Designing a minibinder for a polymerase beta nucleotidyltransferase domain-containing protein

The target is a polymerase beta nucleotidyltransferase domain-containing protein from Candidatus Paceibacterota.

Target sequence: MTDLNIITSDFKDSDVSFVGLFGSRASGVHTAGSDYDFLIEFEPDKKYTMLDLSNLKGRLEKRLGASVDLVTTNSIHPYMKKNILSNIQVLYDTRSRSSFS

Starting binder, the initial baseline: LSLLTRRVIRNLRRGNYDEVMRLLKNEFLYISGRLPDPRDIRYVESLYGDMAEYLSLLKGMGRPASDAQVSVFIRFFSMMQAVLANQ

The predicted pose of the binder on its target:
Amino acid sequence: MTDLNIITSDFKDSDVSFVGLFGSRASGVHTAGSDYDFLIEFEPDKKYTMLDLSNLKGRLEKRLGASVDLVTTNSIHPYMKKNILSNIQVLYDTRSRSSFS
Amino acid sequence: LSLLTRRVIRNLRRGNYDEVMRLLKNEFLYISGRLPDPRDIRYVESLYGDMAEYLSLLKGMGRPASDAQVSVFIRFFSMMQAVLANQ
Repeated sequence: MTDLNIITSDFKDSDVSFVGLFGSRASGVHTAGSDYDFLIEFEPDKKYTMLDLSNLKGRLEKRLGASVDLVTTNSIHPYMKKNILSNIQVLYDTRSRSSFS
Repeated sequence: LSLLTRRVIRNLRRGNYDEVMRLLKNEFLYISGRLPDPRDIRYVESLYGDMAEYLSLLKGMGRPASDAQVSVFIRFFSMMQAVLANQ
């Protein structure tokens, strides 16, 4: 039984504050060869780069033995974000929310 | 995949980052010049900036992009293209 808790430290080590699993297979549009689609959010005061994303992707693929597609909340168009969020399974969420956000 | 996207992938895999930057800039100018909503223009500009910074970092490493590095770039590139395609 694959337990996704095995990758939690990889996300925490990369200053990720939110992880949700969503299904590209459920959408049927693209990423048909990807086994895992994660929507992630980095800590709000941490600047990330696409190099950080590619390093994280590589580590996750090695650990899971499967293809991983990483999408960030800051990098997706609002319409795509809405669709992804409606089908998401939250894996962990350490974000603090203010009443004004 | 489009012919442009295949050309981008090929050049990333060969470490031809200056050519990828040229292709990226041309596509960015094409898309941004055709978007009526300033919010979409700012979104595309943000993606372009991230990808340009990434190419600079990859060029500094001095080797071809790994499969993971190609995949992340193409994801961002496709998201930028989708903004115009969804007008």

All structures and outcomes here are computed, not measured, and real binding may differ.

Q: The binder's E53, in helix 3, grazes target T49, while its A68, in helix 4, rests against target K57. How would E53->S + A68->S change the interaction?

A: It is predicted to weaken it. Binder S53 makes no lasting contact, and S68 touches target S54 as well as K57. The extra contact brings no net benefit, and either edit could be responsible for the loss.

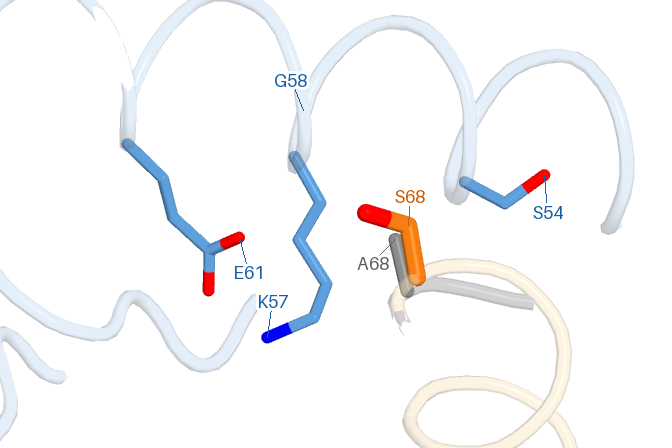
A68->S near target S54, K57, G58 and E61, with the old side chain gray, the new one orange and target residues blue. These views use one predicted model apiece and draw its polar contacts as dashes; the text goes by what most predictions agree on, which may be fewer bonds.

Q: In binder helix 4, S71 lies against target K57 and F73 brushes target M50. Does S71->T + F73->L undermine what the baseline does well?

A: Yes, severely, according to the prediction. The binder no longer has a reliable placement on the target. Threonine's branched side chain may suit the helix poorly, or leucine may fail to replace the ring's bulk.

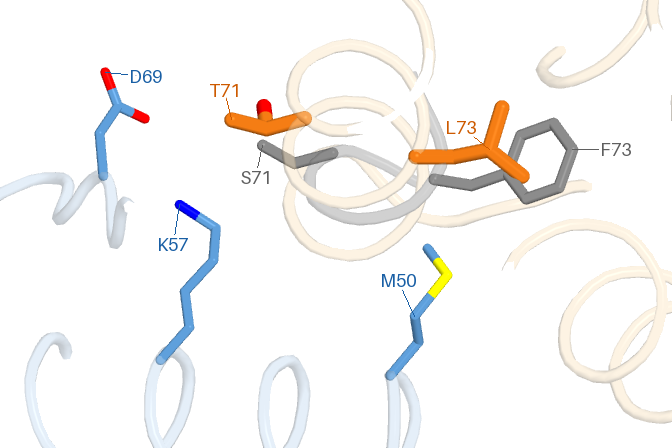
S71->T + F73->L near target M50, K57 and D69.

Q: The binder's S71 touches target K57, and V83, farther along helix 4, just reaches target H77. Is it true that S71->Y + V83->S would leave binding unaffected?

A: No, predicted binding drops sharply, and the arrangement of the complex becomes uncertain. A large ring may crowd target K57, or serine may give up useful hydrophobic surface at binder position 83.

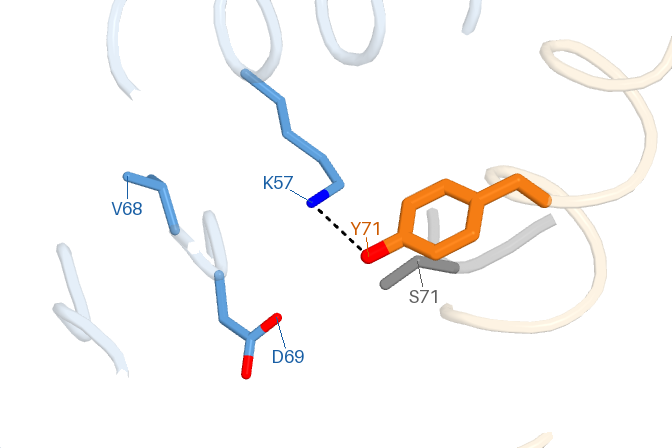
S71->Y near target K57, V68 and D69.

Q: The binder's S71 is a small, neutral neighbor of target K57. Does S71->E leave affinity intact?

A: No, predicted affinity actually increases. Binder E71 still lies against target K57 and now forms a salt bridge with it. That pairing of opposite charges probably outweighs any repulsion from the nearby target E61. The edit joins the baseline.

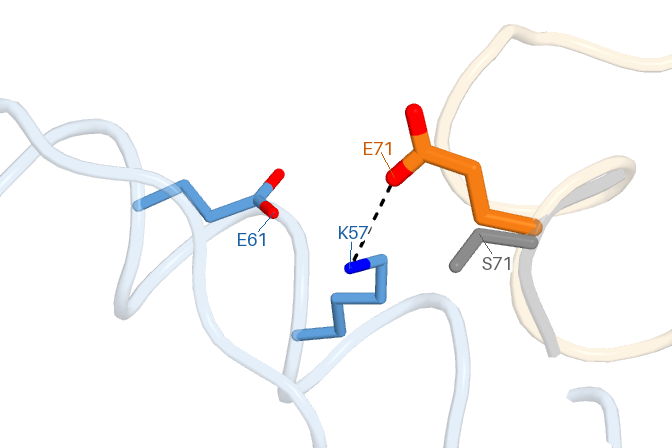
S71->E near target K57 and E61.

Q: Y43, in binder helix 3, nestles against target S75, I76 and H77 and hydrogen bonds to the backbone of S75 and H77. How would Y43->R change the interaction?

A: It is expected to weaken it greatly, leaving no dependable binding arrangement. Arginine can donate hydrogen bonds, but its flexible, charged side chain probably cannot replace a flat ring that holds a hydroxyl against the target backbone.

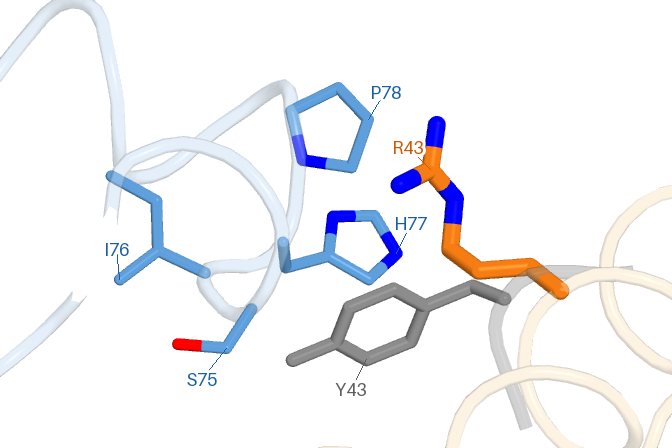
Y43->R, overlaid on the earlier design's pose, near target S75, I76, H77 and P78.

Q: F28, in binder helix 2, has no consistent contact with the target. Does F28->Y undermine the baseline's interaction?

A: Yes, the predicted loss is large. Binder Y28 makes no consistent contact either, so the contacts do not explain this result. The added hydroxyl might disturb the binder's own fold.

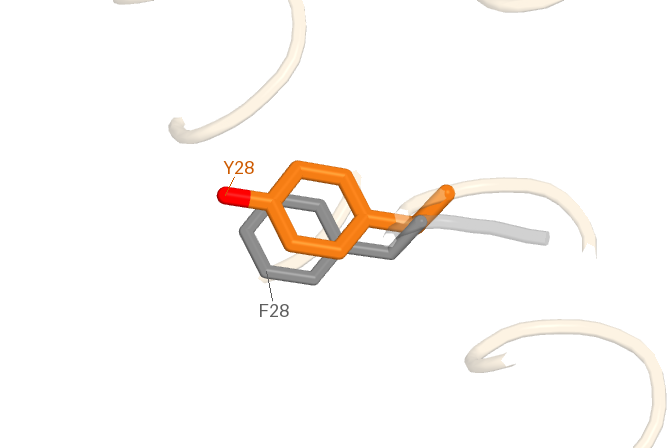
F28->Y, with no target residue near enough to be drawn.

Q: In binder helix 4, Q69 skims target L51 and S54, and E71 forms the salt bridge to target K57. Is it true that Q69->H + E71->Q would leave binding unaffected?

A: No, binding is predicted to drop. Binder H69 makes the same faint contacts, while Q71 stays against target K57 with a hydrogen bond in place of the salt bridge. A hydrogen bond from binder Y54 to target S54 also disappears. Losing the charge pair is a plausible cause, though the histidine may contribute.

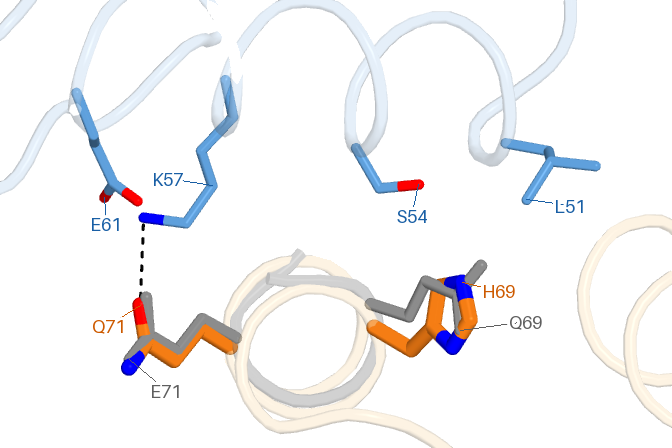
Q69->H + E71->Q near target L51, S54, K57 and E61.

Q: In binder helix 3, M51 touches target M50, while Y54 covers target M50 and L51 and hydrogen bonds to target S54. Does M51->I + Y54->V leave affinity intact?

A: No, predicted affinity falls steeply, and the binder's position becomes unclear. Both replacements are hydrophobic, but they are shorter and branch close to the backbone. They may cover the target's nonpolar patch poorly or strain the helix.

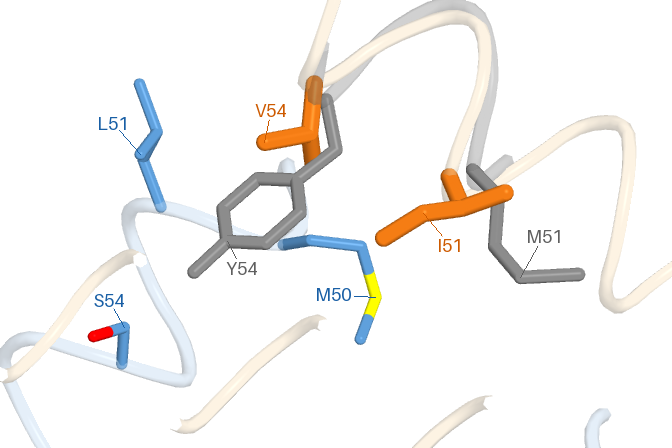
M51->I + Y54->V near target M50, L51 and S54.

Q: M79, in binder helix 4, leans on target S75. How would M79->Y change the interaction?

A: It would weaken it greatly in the prediction, which no longer settles on a trustworthy complex. Methionine can bend to fit a narrow space, whereas a rigid, wider ring may not fit beside target S75.

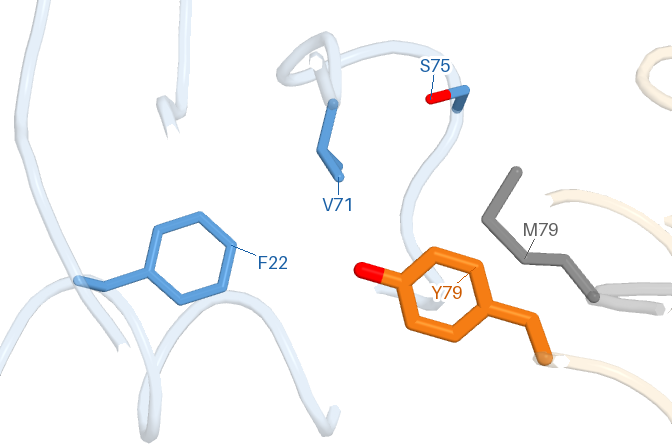
M79->Y, overlaid on the earlier design's pose, near target F22, V71 and S75.

Q: The binder's E53 and F73 make only glancing contact with target T49 and M50, respectively. Does E53->Q + F73->W undermine the baseline's interaction?

A: Yes, a large loss is predicted, with no reliable placement of the binder. Such faint contacts explain little. Both positions have now been changed in two losing pairs, so either may help support the binder's shape, but neither has been tested alone.

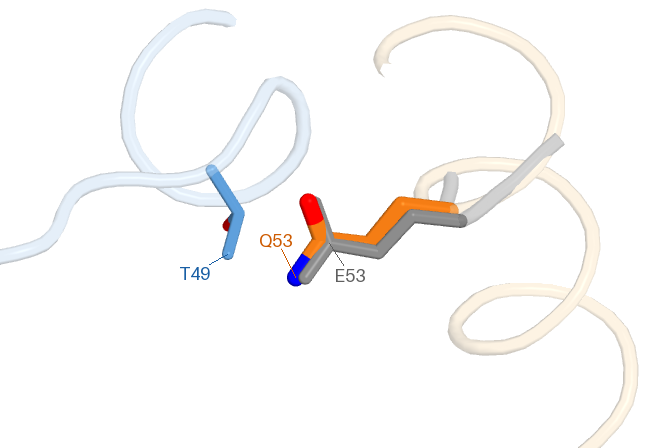
E53->Q, overlaid on the earlier design's pose, near target T49.

Q: The binder's A68 sets its methyl group against target K57. Is it true that A68->I would leave binding unaffected?

A: No, modelled binding drops. Binder I68 touches target S54 and K57, but binder V72 loses its contact with target L53. The larger side chain may nudge helix 4 away from its best fit. As with serine here, touching more of the target does not ensure a gain.

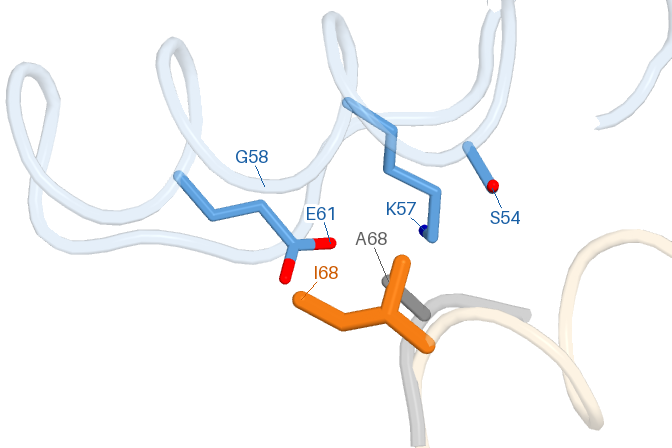
A68->I near target S54, K57, G58 and E61.

Q: In binder helix 4, A68 touches target K57, and F76 fits against target M50, L53 and S75. Does A68->G + F76->M leave affinity intact?

A: No, expected affinity drops heavily, and the complex is no longer well defined. Glycine tends to loosen helices, and methionine lacks the broad face of an aromatic ring. Either change could account for the loss.

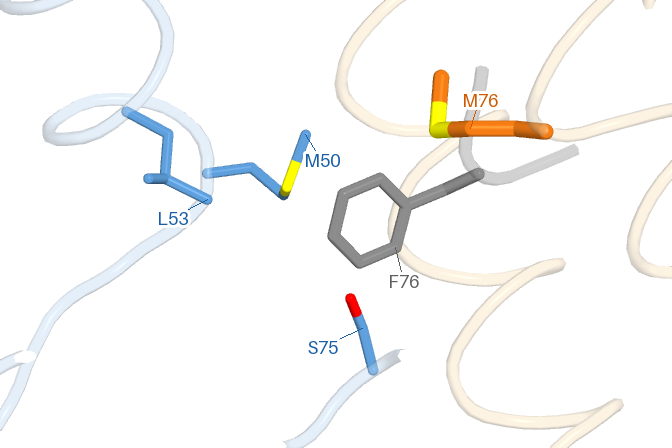
F76->M near target M50, L53 and S75.

Q: The binder's M51 lies against target M50, and its M79 against target S75. How would M51->W + M79->I change the interaction?

A: It is predicted to weaken it greatly, leaving the binder without a clear seat. Bulky tryptophan and branched isoleucine both lack methionine's slender flexibility. A need for that shape would fit the earlier losses involving these positions, though this pair cannot separate them.

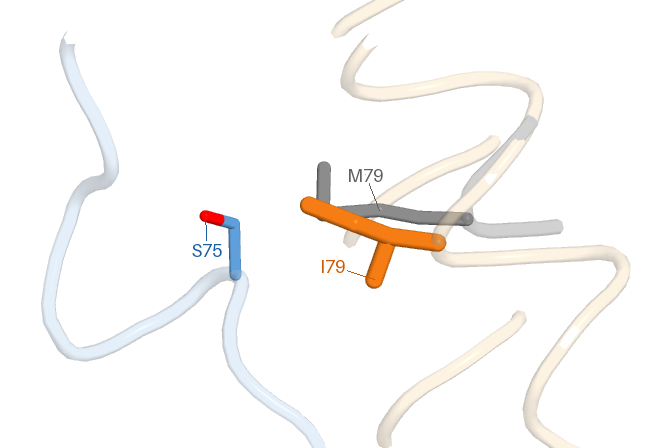
M79->I near target S75.

Q: D40, in binder helix 3, hydrogen bonds to target H77. Does D40->Q undermine what the baseline does well?

A: Yes, the predicted damage is large, and no convincing binding arrangement remains. Glutamine can also form hydrogen bonds, but it is longer and uncharged. Target H77 may favor the reach or the negative charge of aspartate.

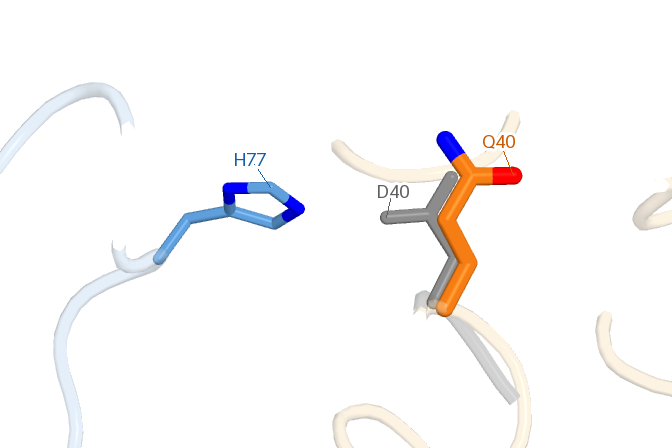
D40->Q, overlaid on the earlier design's pose, near target H77.

Q: The binder's Y54 covers target M50 and L51 and hydrogen bonds to target S54, while its F76 meets target M50, L53 and S75. Is it true that Y54->F + F76->Y would leave binding unaffected?

A: No, binding is predicted to rise. Both rings keep those close contacts, although binder F54 gives up the hydrogen bond. A purely nonpolar ring may suit target M50 and L51, or the new hydroxyl on binder Y76 may suit the more polar surroundings of target S75. The contacts do not show which edit helps, and both join the baseline.

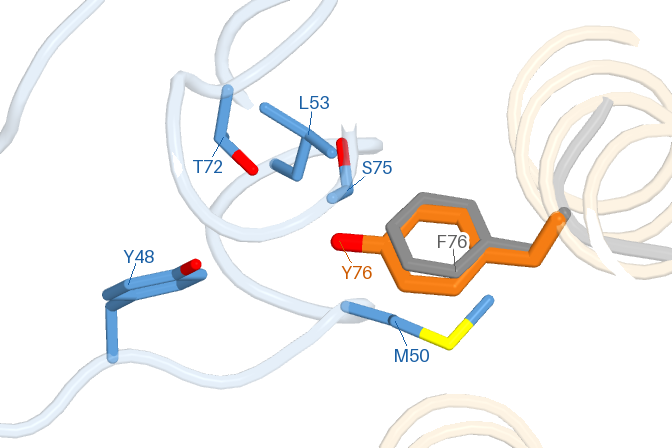
F76->Y near target Y48, M50, L53, T72 and S75.

Q: The binder's F54 lies over target M50 and L51, and R75, in its helix 4, touches target D69 and forms a salt bridge with it. Does F54->L + R75->K leave affinity intact?

A: No, predicted affinity drops sharply, with the binder's placement left in doubt. The edits preserve hydrophobicity and charge, so shape probably matters. Leucine covers less surface than the ring, and lysine lacks arginine's reach and forked tip. Either could be the cause.

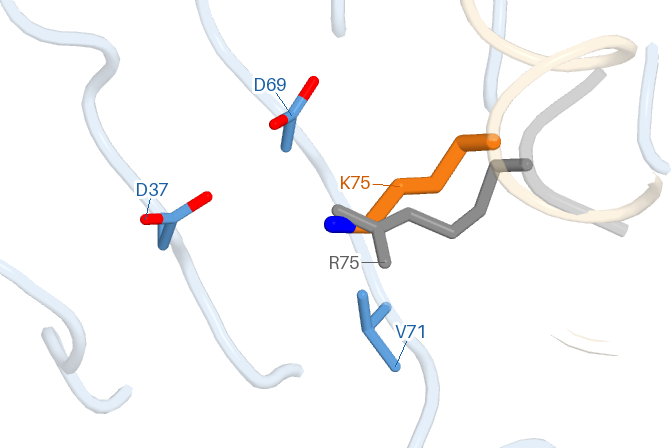
R75->K near target D37, D69 and V71.

Q: Q69, in binder helix 4, rests against target S54. How would Q69->S change the interaction?

A: It likely wouldn't change it, as predicted binding stays about the same. Binder S69 hydrogen bonds to target S54, including through a backbone group, and binder L57 gains contact with target L51. These gains may merely offset the surface lost with glutamine. The baseline keeps Q69.

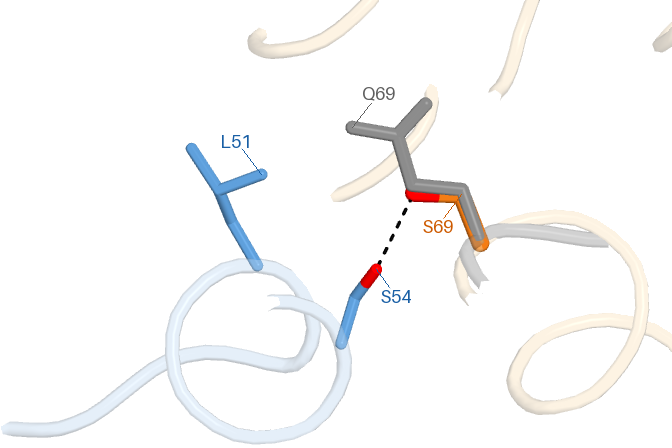
Q69->S near target L51 and S54.

Q: D50, in binder helix 3, touches target M50, and the binder's Q69 touches target S54. Does D50->P + Q69->I undermine the baseline's interaction?

A: Yes, a severe loss is predicted, and the binder has no dependable position. Proline interrupts a helix's backbone hydrogen bonds, which makes it the likelier cause. Isoleucine beside the polar target S54 may also play a part.

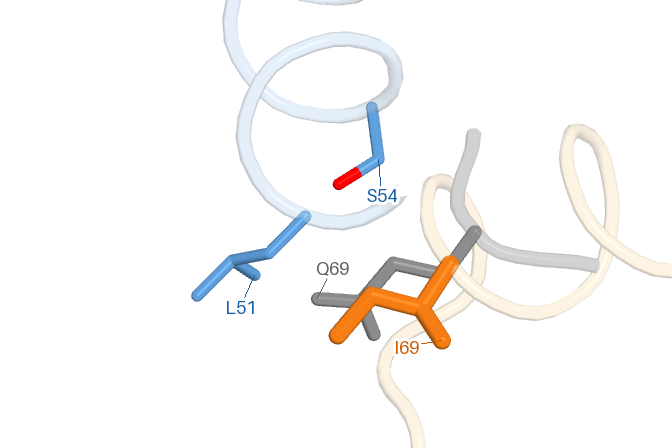
Q69->I near target L51 and S54.

The best design overall carries Y54->F + S71->E + F76->Y. It is predicted to bind far better than the starting binder, with a confidently modelled interface.

Final sequence: LSLLTRRVIRNLRRGNYDEVMRLLKNEFLYISGRLPDPRDIRYVESLYGDMAEFLSLLKGMGRPASDAQVEVFIRYFSMMQAVLANQ

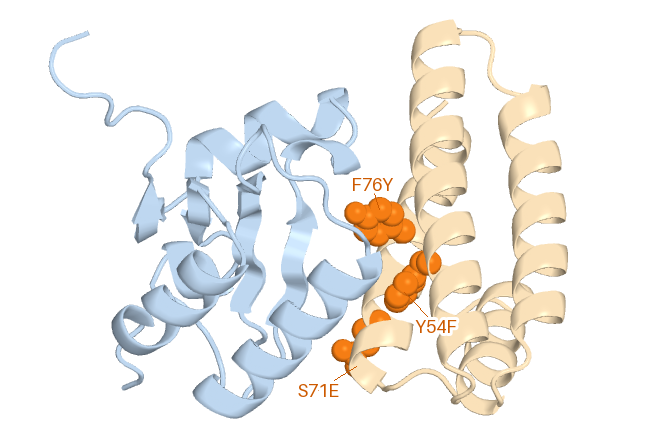
The whole final complex, with the target pale blue, the binder pale orange and side chains that differ from the start shown as orange spheres.

The predictions favor a binder whose helices 3 and 4 cover the target's nonpolar M50, L51 and L53. Aromatic rings at binder positions 54 and 76 suit this patch, with F54 and Y76 the best combination tried, supported by binder M51 and V72. Around target S75 to H77, they favor binder Y43 for its ring and backbone hydrogen bonds, D40 for its hydrogen bond to the histidine, and flexible M79 beside the serine.

They also favor opposite charges across the interface, with binder E71 facing target K57 and binder R75 facing target D69, although the arginine is only changed as part of a pair. Binder position 68 does best as alanine, while position 69 accepts either glutamine or serine.

The predictions discourage extra bulk at binder positions 68 and 79. Less certainly, since the edits come in pairs, they discourage replacing the interface rings with aliphatic side chains or putting glycine or proline into the helices. Residues with little target contact also deserve care, since a single added hydroxyl on binder F28 brings a large predicted loss.